Designing a minibinder against a RelE/ParE family toxin

The target is a RelE/ParE family toxin from a type II toxin-antitoxin system of Bacteroidota. Its site is a largely helical surface, mixing hydrophobic and charged side chains, beside the N-terminal strand.

Target sequence: MEVRFRNIYLEKLFQGIEIKKKPLYSEETVIGFKKAIIKIAMADNSVQLRKLKSLHFEALKGNRQGQYSIRVNKKYRLIFTFEQTQIVISEVVMIEELSNHYK

The starting binder, 87 residues long: MTKEEKRRKVKIEIMIFALEELAESIDDEEIREKFREIREIFKKAEDSGSEEDYEDAKKEFREVVKEAHNLKKKHIRALRLLLAIIN

Here is the predicted structure of the unmutated complex.
Amino acid sequence: MEVRFRNIYLEKLFQGIEIKKKPLYSEETVIGFKKAIIKIAMADNSVQLRKLKSLHFEALKGNRQGQYSIRVNKKYRLIFTFEQTQIVISEVVMIEELSNHYK
Amino acid sequence: MTKEEKRRKVKIEIMIFALEELAESIDDEEIREKFREIREIFKKAEDSGSEEDYEDAKKEFREVVKEAHNLKKKHIRALRLLLAIIN
Repeated sequence: MEVRFRNIYLEKLFQGIEIKKKPLYSEETVIGFKKAIIKIAMADNSVQLRKLKSLHFEALKGNRQGQYSIRVNKKYRLIFTFEQTQIVISEVVMIEELSNHYK
Repeated sequence: MTKEEKRRKVKIEIMIFALEELAESIDDEEIREKFREIREIFKKAEDSGSEEDYEDAKKEFREVVKEAHNLKKKHIRALRLLLAIIN
């Protein structure tokens, strides 16, 4: 699937661009985050992504309705949405948040 | 260890992981073998801790990406993300 970032901090974190602020995430969490993004990119569609049982794919509820998550590690989940564009035939995954609120 | 050395180690770990995932997913044996060879070059850089070995590994990876043809879109997307990581 095509991967894009709504969250500029996470985009910079993925690329390894220096962020002059205090680190928000441990090295372990950053590694897991990057691996999760690569797994999303290599998935053909959301159906294939859901079949990866180790990712613990979830549709979120309440204030996060319309958002989805996969597991990064014990503490963190990657929060994203699916978007449609007329230019891209495949589903587009928009990366929203790296969150420990659902631990 | 310096911040740059730590960042390099993280990048190498991601590259080894991703090249293994790519090799498992690619049907073409020649391309699969090339990615496994690049993975071993990154493993050498991991073991040595050498900036020179890491720069050699990046060079070899970029060469394989330039020459690779007939890849599936998902593999091309993954390779573009990896190129962004090793910049």

The binder's first helix lies along target Ile31, Lys34, Lys35, Ile38 and Lys39. Its fourth helix reaches target Phe14, Asp44 and the N-terminus, and both helices meet target Met42. Every structure and outcome here is a computed prediction, not a laboratory result. Each design edits the incumbent, the best binder so far.

Problem: Where does Glu13Pro + Phe17Tyr + Glu21Ala land relative to the incumbent?

Solution: Far below it, by prediction. Pro13 loses the salt bridge to target Lys35, and Tyr17 loses target Ile38. Proline may also distort the first helix.

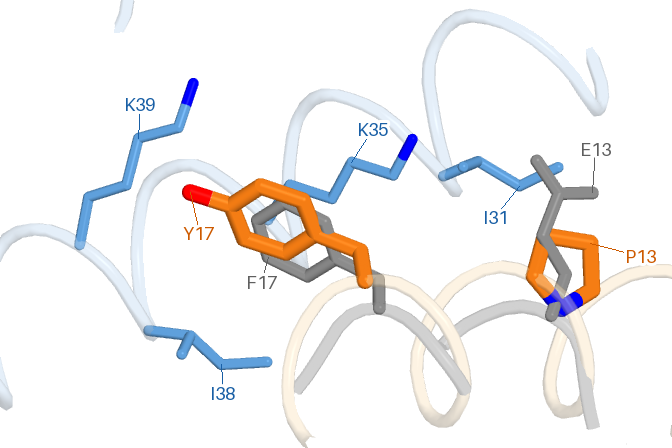
Phe17Tyr and Glu13Pro, old side chains gray and new ones orange, with target Ile31, Lys35, Ile38 and Lys39 in blue. Here and below, any dashes link polar atoms that lie close in one sampled model; the text goes by what most predictions agree on, which may be fewer bonds.

Problem: How does Val10Ile + Glu21Leu + Leu81Ala alter recognition of the target?

Solution: Predicted recognition worsens greatly. The edited residues keep their partners, but binder Ile14 loses target Lys35, and binder Arg77 its hydrogen bond to target Ala41. The small alanine may also cover target Phe14 poorly.

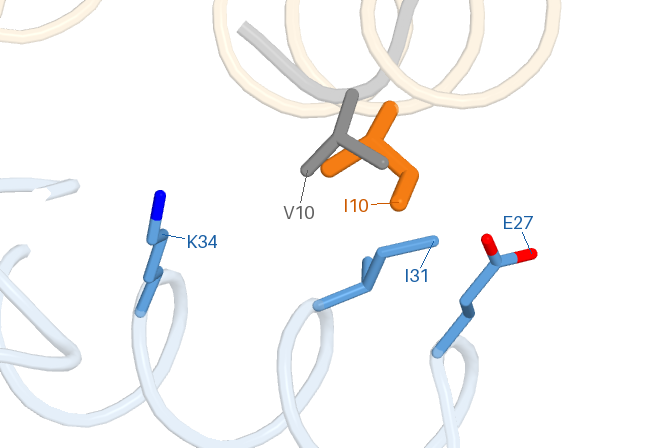
Val10Ile with target Glu27, Ile31 and Lys34.

Problem: What happens to binding with Lys6Pro + Arg7Met + Phe17Ile?

Solution: It is expected to deteriorate sharply, and the binder cannot be placed reliably. Binder positions 6 and 7 offer little contact to lose, so suspicion falls on putting proline in a helix or taking the ring away from target Lys35, Ile38 and Lys39.

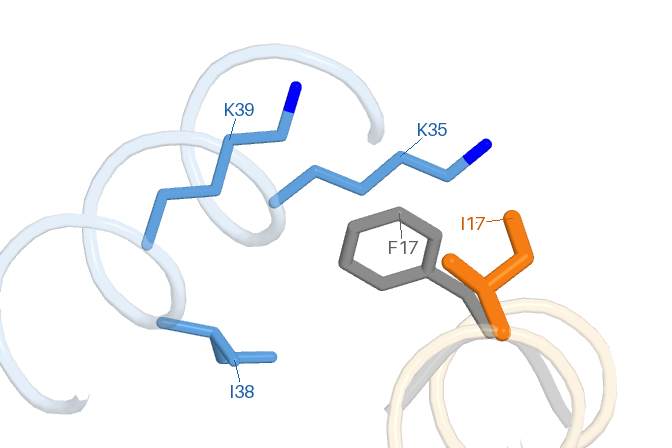
Phe17Ile laid onto the incumbent's pose, with target Lys35, Ile38 and Lys39.

Problem: If built, would Glu13Leu + Glu21His beat the incumbent?

Solution: Probably not; it is predicted to fall short. His21 still meets target Met42, but uncharged Leu13 cannot pair with target Lys35 and only grazes target Ile31, which may explain the decline.

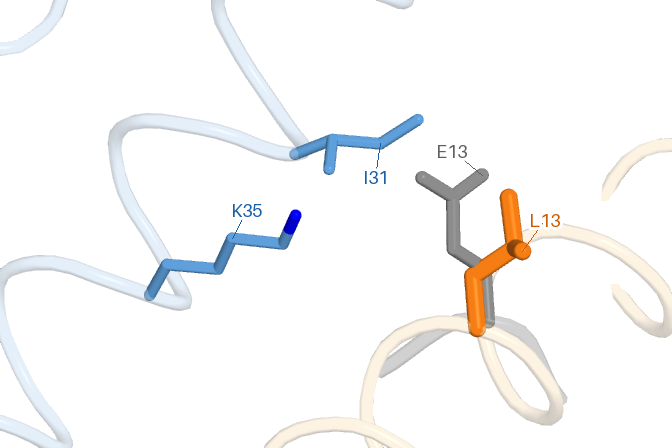
Glu13Leu with target Ile31 and Lys35.

Problem: Is Phe17Val + Arg77Leu a better, worse or equivalent binder?

Solution: Far worse, as modelled, with no dependable pose. Leucine cannot replace arginine's hydrogen bonds to the backbone of target Met1 and Ala41, and valine offers less surface than phenylalanine, so both helices plausibly lose their grip.

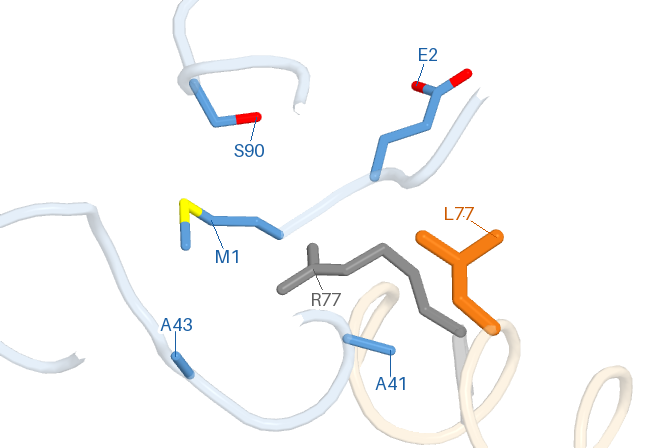
Arg77Leu with target Met1, Glu2 and Ala41.

Problem: Does Val10Ile + Ile14Gly improve complementarity?

Solution: No, computed binding is much worse and the placement uncertain. Glycine removes the side chain that rests against target Ile31, Lys34 and Lys35, and its flexibility may loosen the helix.

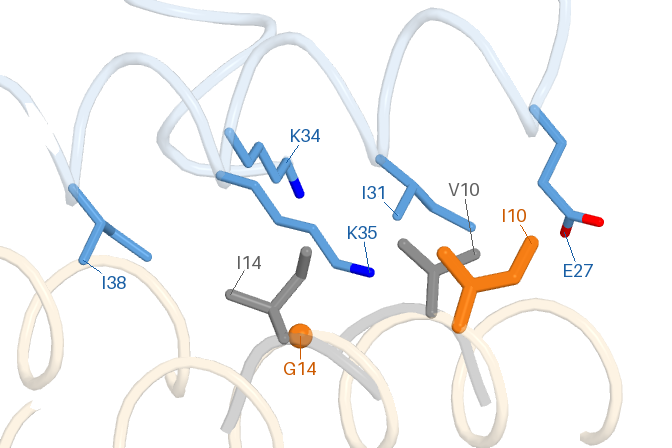
Val10Ile and Ile14Gly laid onto the incumbent's pose, with target Glu27, Ile31, Lys34 and Lys35.

Problem: Where does Phe17Leu + Ala84Val stand against the incumbent?

Solution: Far below it in the prediction, which settles on no trustworthy arrangement. Leucine may fail to span target Lys35, Ile38 and Lys39 as the ring does, or valine may crowd target Gln15.

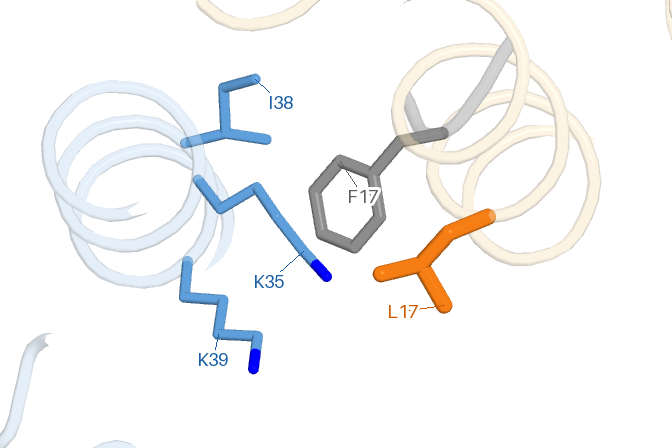
Phe17Leu with target Lys35, Ile38 and Lys39.

Problem: How does Glu13Asp + Leu22His + Leu81Ala change recognition?

Solution: Modelled recognition worsens severely, leaving no reliable contacts to inspect. Aspartate has less reach toward target Lys35, histidine brings polarity to target Met42, and alanine offers target Phe14 less surface. Any of these could contribute.

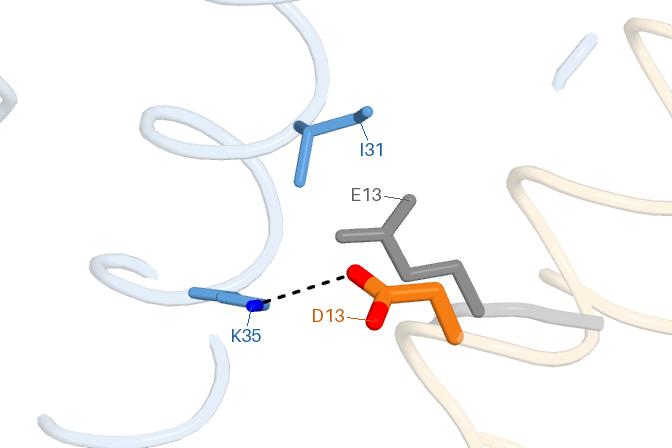
Glu13Asp with target Ile31 and Lys35.

Problem: What happens when the binder carries Val10Ile + Arg77His?

Solution: Predicted binding improves, and this design replaces the start as the incumbent. Ile10 keeps valine's partners. His77 trades arginine's hydrogen bonds for one to the backbone of target Val3, and lies against target Glu2 and Val3.

Around target Met42, binder Lys74 gains a hydrogen bond to the backbone and His75 gains packing, while Glu21, Lys74 and Ala78 lose packing. The compact histidine may seat the fourth helix better, though neither edit is tested alone.

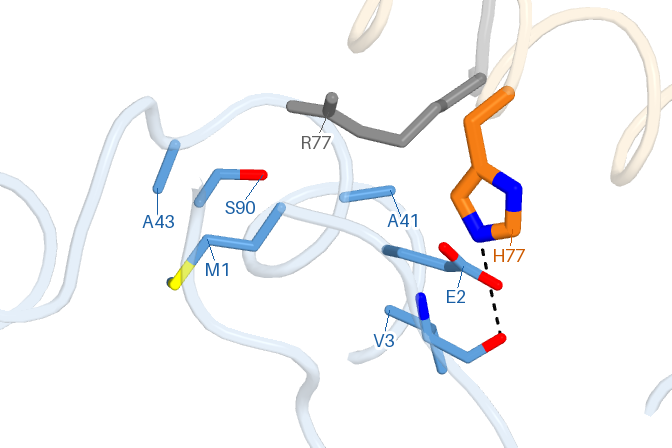
Arg77His with target Met1, Glu2, Val3 and Ala41.

Problem: Would Lys6Arg + Ile14Thr + Lys73Phe outdo the incumbent?

Solution: Probably not; it is expected to bind less well. Arg6 gains a salt bridge to target Glu27, but Thr14 keeps only target Lys34, and Phe73 finds no lasting partner. Binder Glu13 also loses its salt bridge and Phe17 its contact with target Ile38, perhaps outweighing the gains.

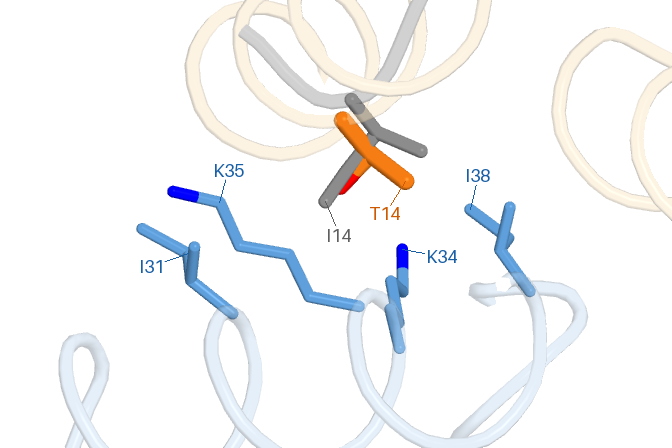
Ile14Thr with target Ile31, Lys34, Lys35 and Ile38.

Problem: Is Ile10Lys + Phe17Asp + His77Val better, worse or equivalent?

Solution: A far worse binder, by prediction. All three positions lose steady contact, and the pose shifts. Binder Glu21 now pairs with target Lys39, while Glu13 parts from target Lys35. Placing charges against hydrophobic surface is a likely cause.

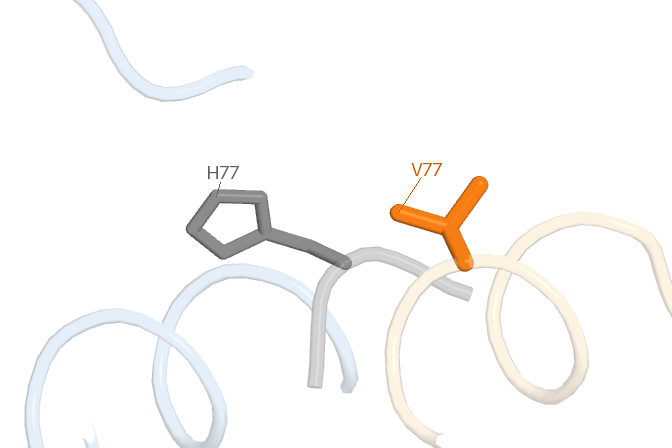
His77Val, with the old binder laid onto the new pose and no target residue near enough to draw.

Problem: Does Ile10Leu + Leu22Phe + Leu81Lys improve the fit?

Solution: No, modelled binding worsens greatly. Leu10 loses target Glu27, while Phe22 stays on target Met42. Lys81 gains a hydrogen bond to the backbone of target Val3, but binder His77 and Lys74 lose their bonds to the target backbone. A charge beside target Phe14 may be costly.

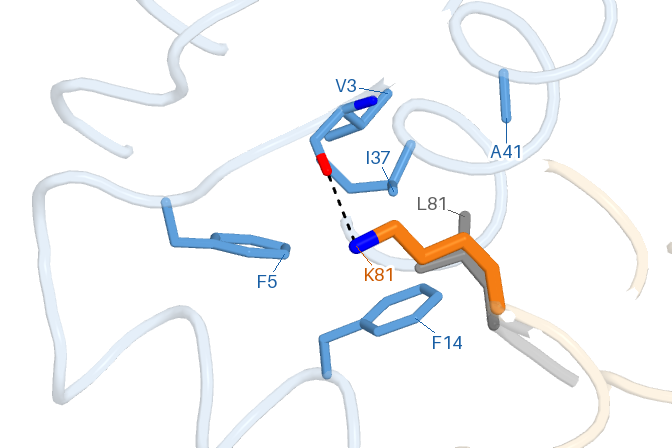
Leu81Lys with target Val3, Phe5 and Phe14.

Problem: Where does Ile14Tyr + His75Tyr + His77Tyr land?

Solution: Far below the incumbent, as computed. Tyr14 gains a hydrogen bond to the backbone of target Lys34, but Tyr75 only brushes target Met42, Tyr77 loses target Val3, and binder Glu13 loses its salt bridge. The larger rings may hold the helices out of position.

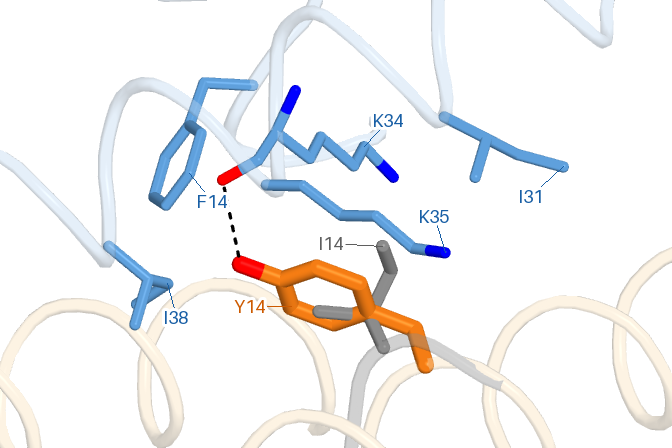
Ile14Tyr with target Ile31, Lys34, Lys35 and Ile38.

Problem: How does Ile14Thr + Ile26Val + Ala78Leu alter recognition?

Solution: Predicted recognition improves, and all three edits pass into the incumbent. Where alanine hardly reaches target Met42, Leu78 nestles against both it and target Ile38, although binder Leu22 and Leu82 lose their contacts there. Thr14 again keeps only target Lys34, which binder Ile10 now also meets, and Val26 sits in a loop without steady target contact.

Since Ile14Thr also appears in a losing design, leucine filling hydrophobic space is the likeliest explanation, though no design isolates it.

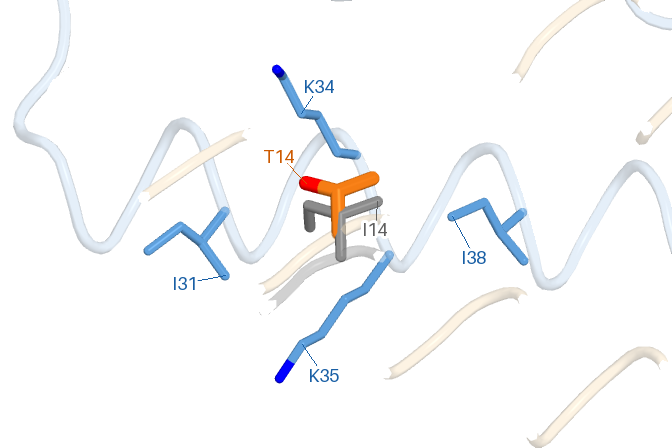
Ile14Thr with target Ile31, Lys34, Lys35 and Ile38.

Problem: What becomes of binding with Lys11His + Glu13Trp + Thr14Leu?

Solution: It is predicted to fall steeply. His11 gives up target Gly16, and Leu14 moves from target Lys34 to Lys35. Trp13 leans on that lysine without a salt bridge and loses target Ile31. Added bulk seems a poor substitute for the charge pair.

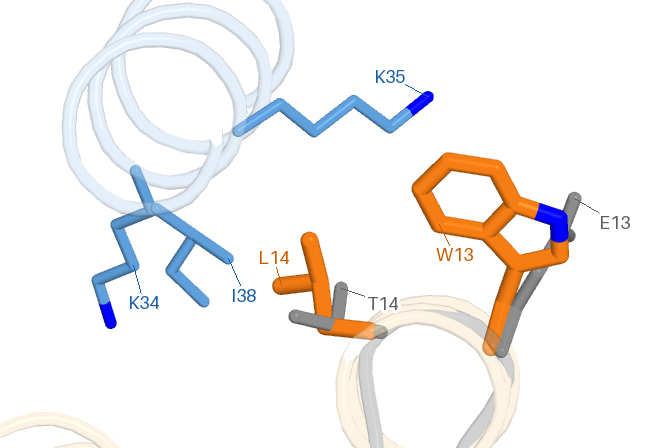
Thr14Leu and Glu13Trp, with the old binder laid onto the new pose, beside target Lys34, Lys35 and Ile38.

Problem: If built, would Phe17Trp + Glu21Pro beat the incumbent?

Solution: Probably not; it is expected to fall far short. Trp17 keeps phenylalanine's partners and Pro21 meets target Met42, but binder Lys74 and His75 lose that methionine. Proline or the larger ring may disturb how the two helices share the site.

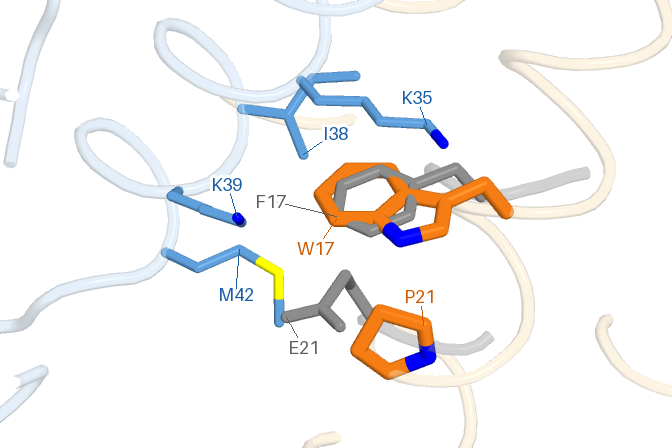
Phe17Trp and Glu21Pro with target Lys35, Ile38, Lys39 and Met42.

The best design overall carries Val10Ile + Ile14Thr + Ile26Val + Arg77His + Ala78Leu. It is predicted to bind far better than the start, with a confidently modelled interface.

Final sequence: MTKEEKRRKIKIETMIFALEELAESVDDEEIREKFREIREIFKKAEDSGSEEDYEDAKKEFREVVKEAHNLKKKHIHLLRLLLAIIN

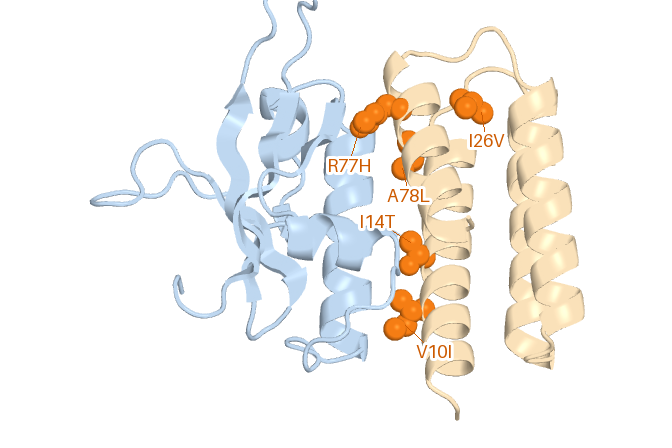
The final complex, target pale blue and binder pale orange, with side chains that differ from the start as orange spheres.

What, then, does this target want? On the binder's first helix, the predictions favor a branched hydrophobic residue at 10 against target Ile31, glutamate at 13 to pair with target Lys35, and phenylalanine at 17 across target Lys35, Ile38 and Lys39. Position 14 accommodates isoleucine or threonine.

On the fourth helix, they favor lysine at 74 to pair with target Asp44, histidine at 75 on target Met42, and histidine at 77 bonded to the backbone of target Val3. Leucine at 78 covers target Ile38 and Met42, and aliphatic side chains at 81 and 85 cover target Phe14.

The predictions disfavor designs that put proline or glycine in the first helix, replace binder Glu13, Phe17 or Leu81, bring charges to hydrophobic contacts, or add larger rings at the interface. Because the edits always come in groups, each preference remains an inference.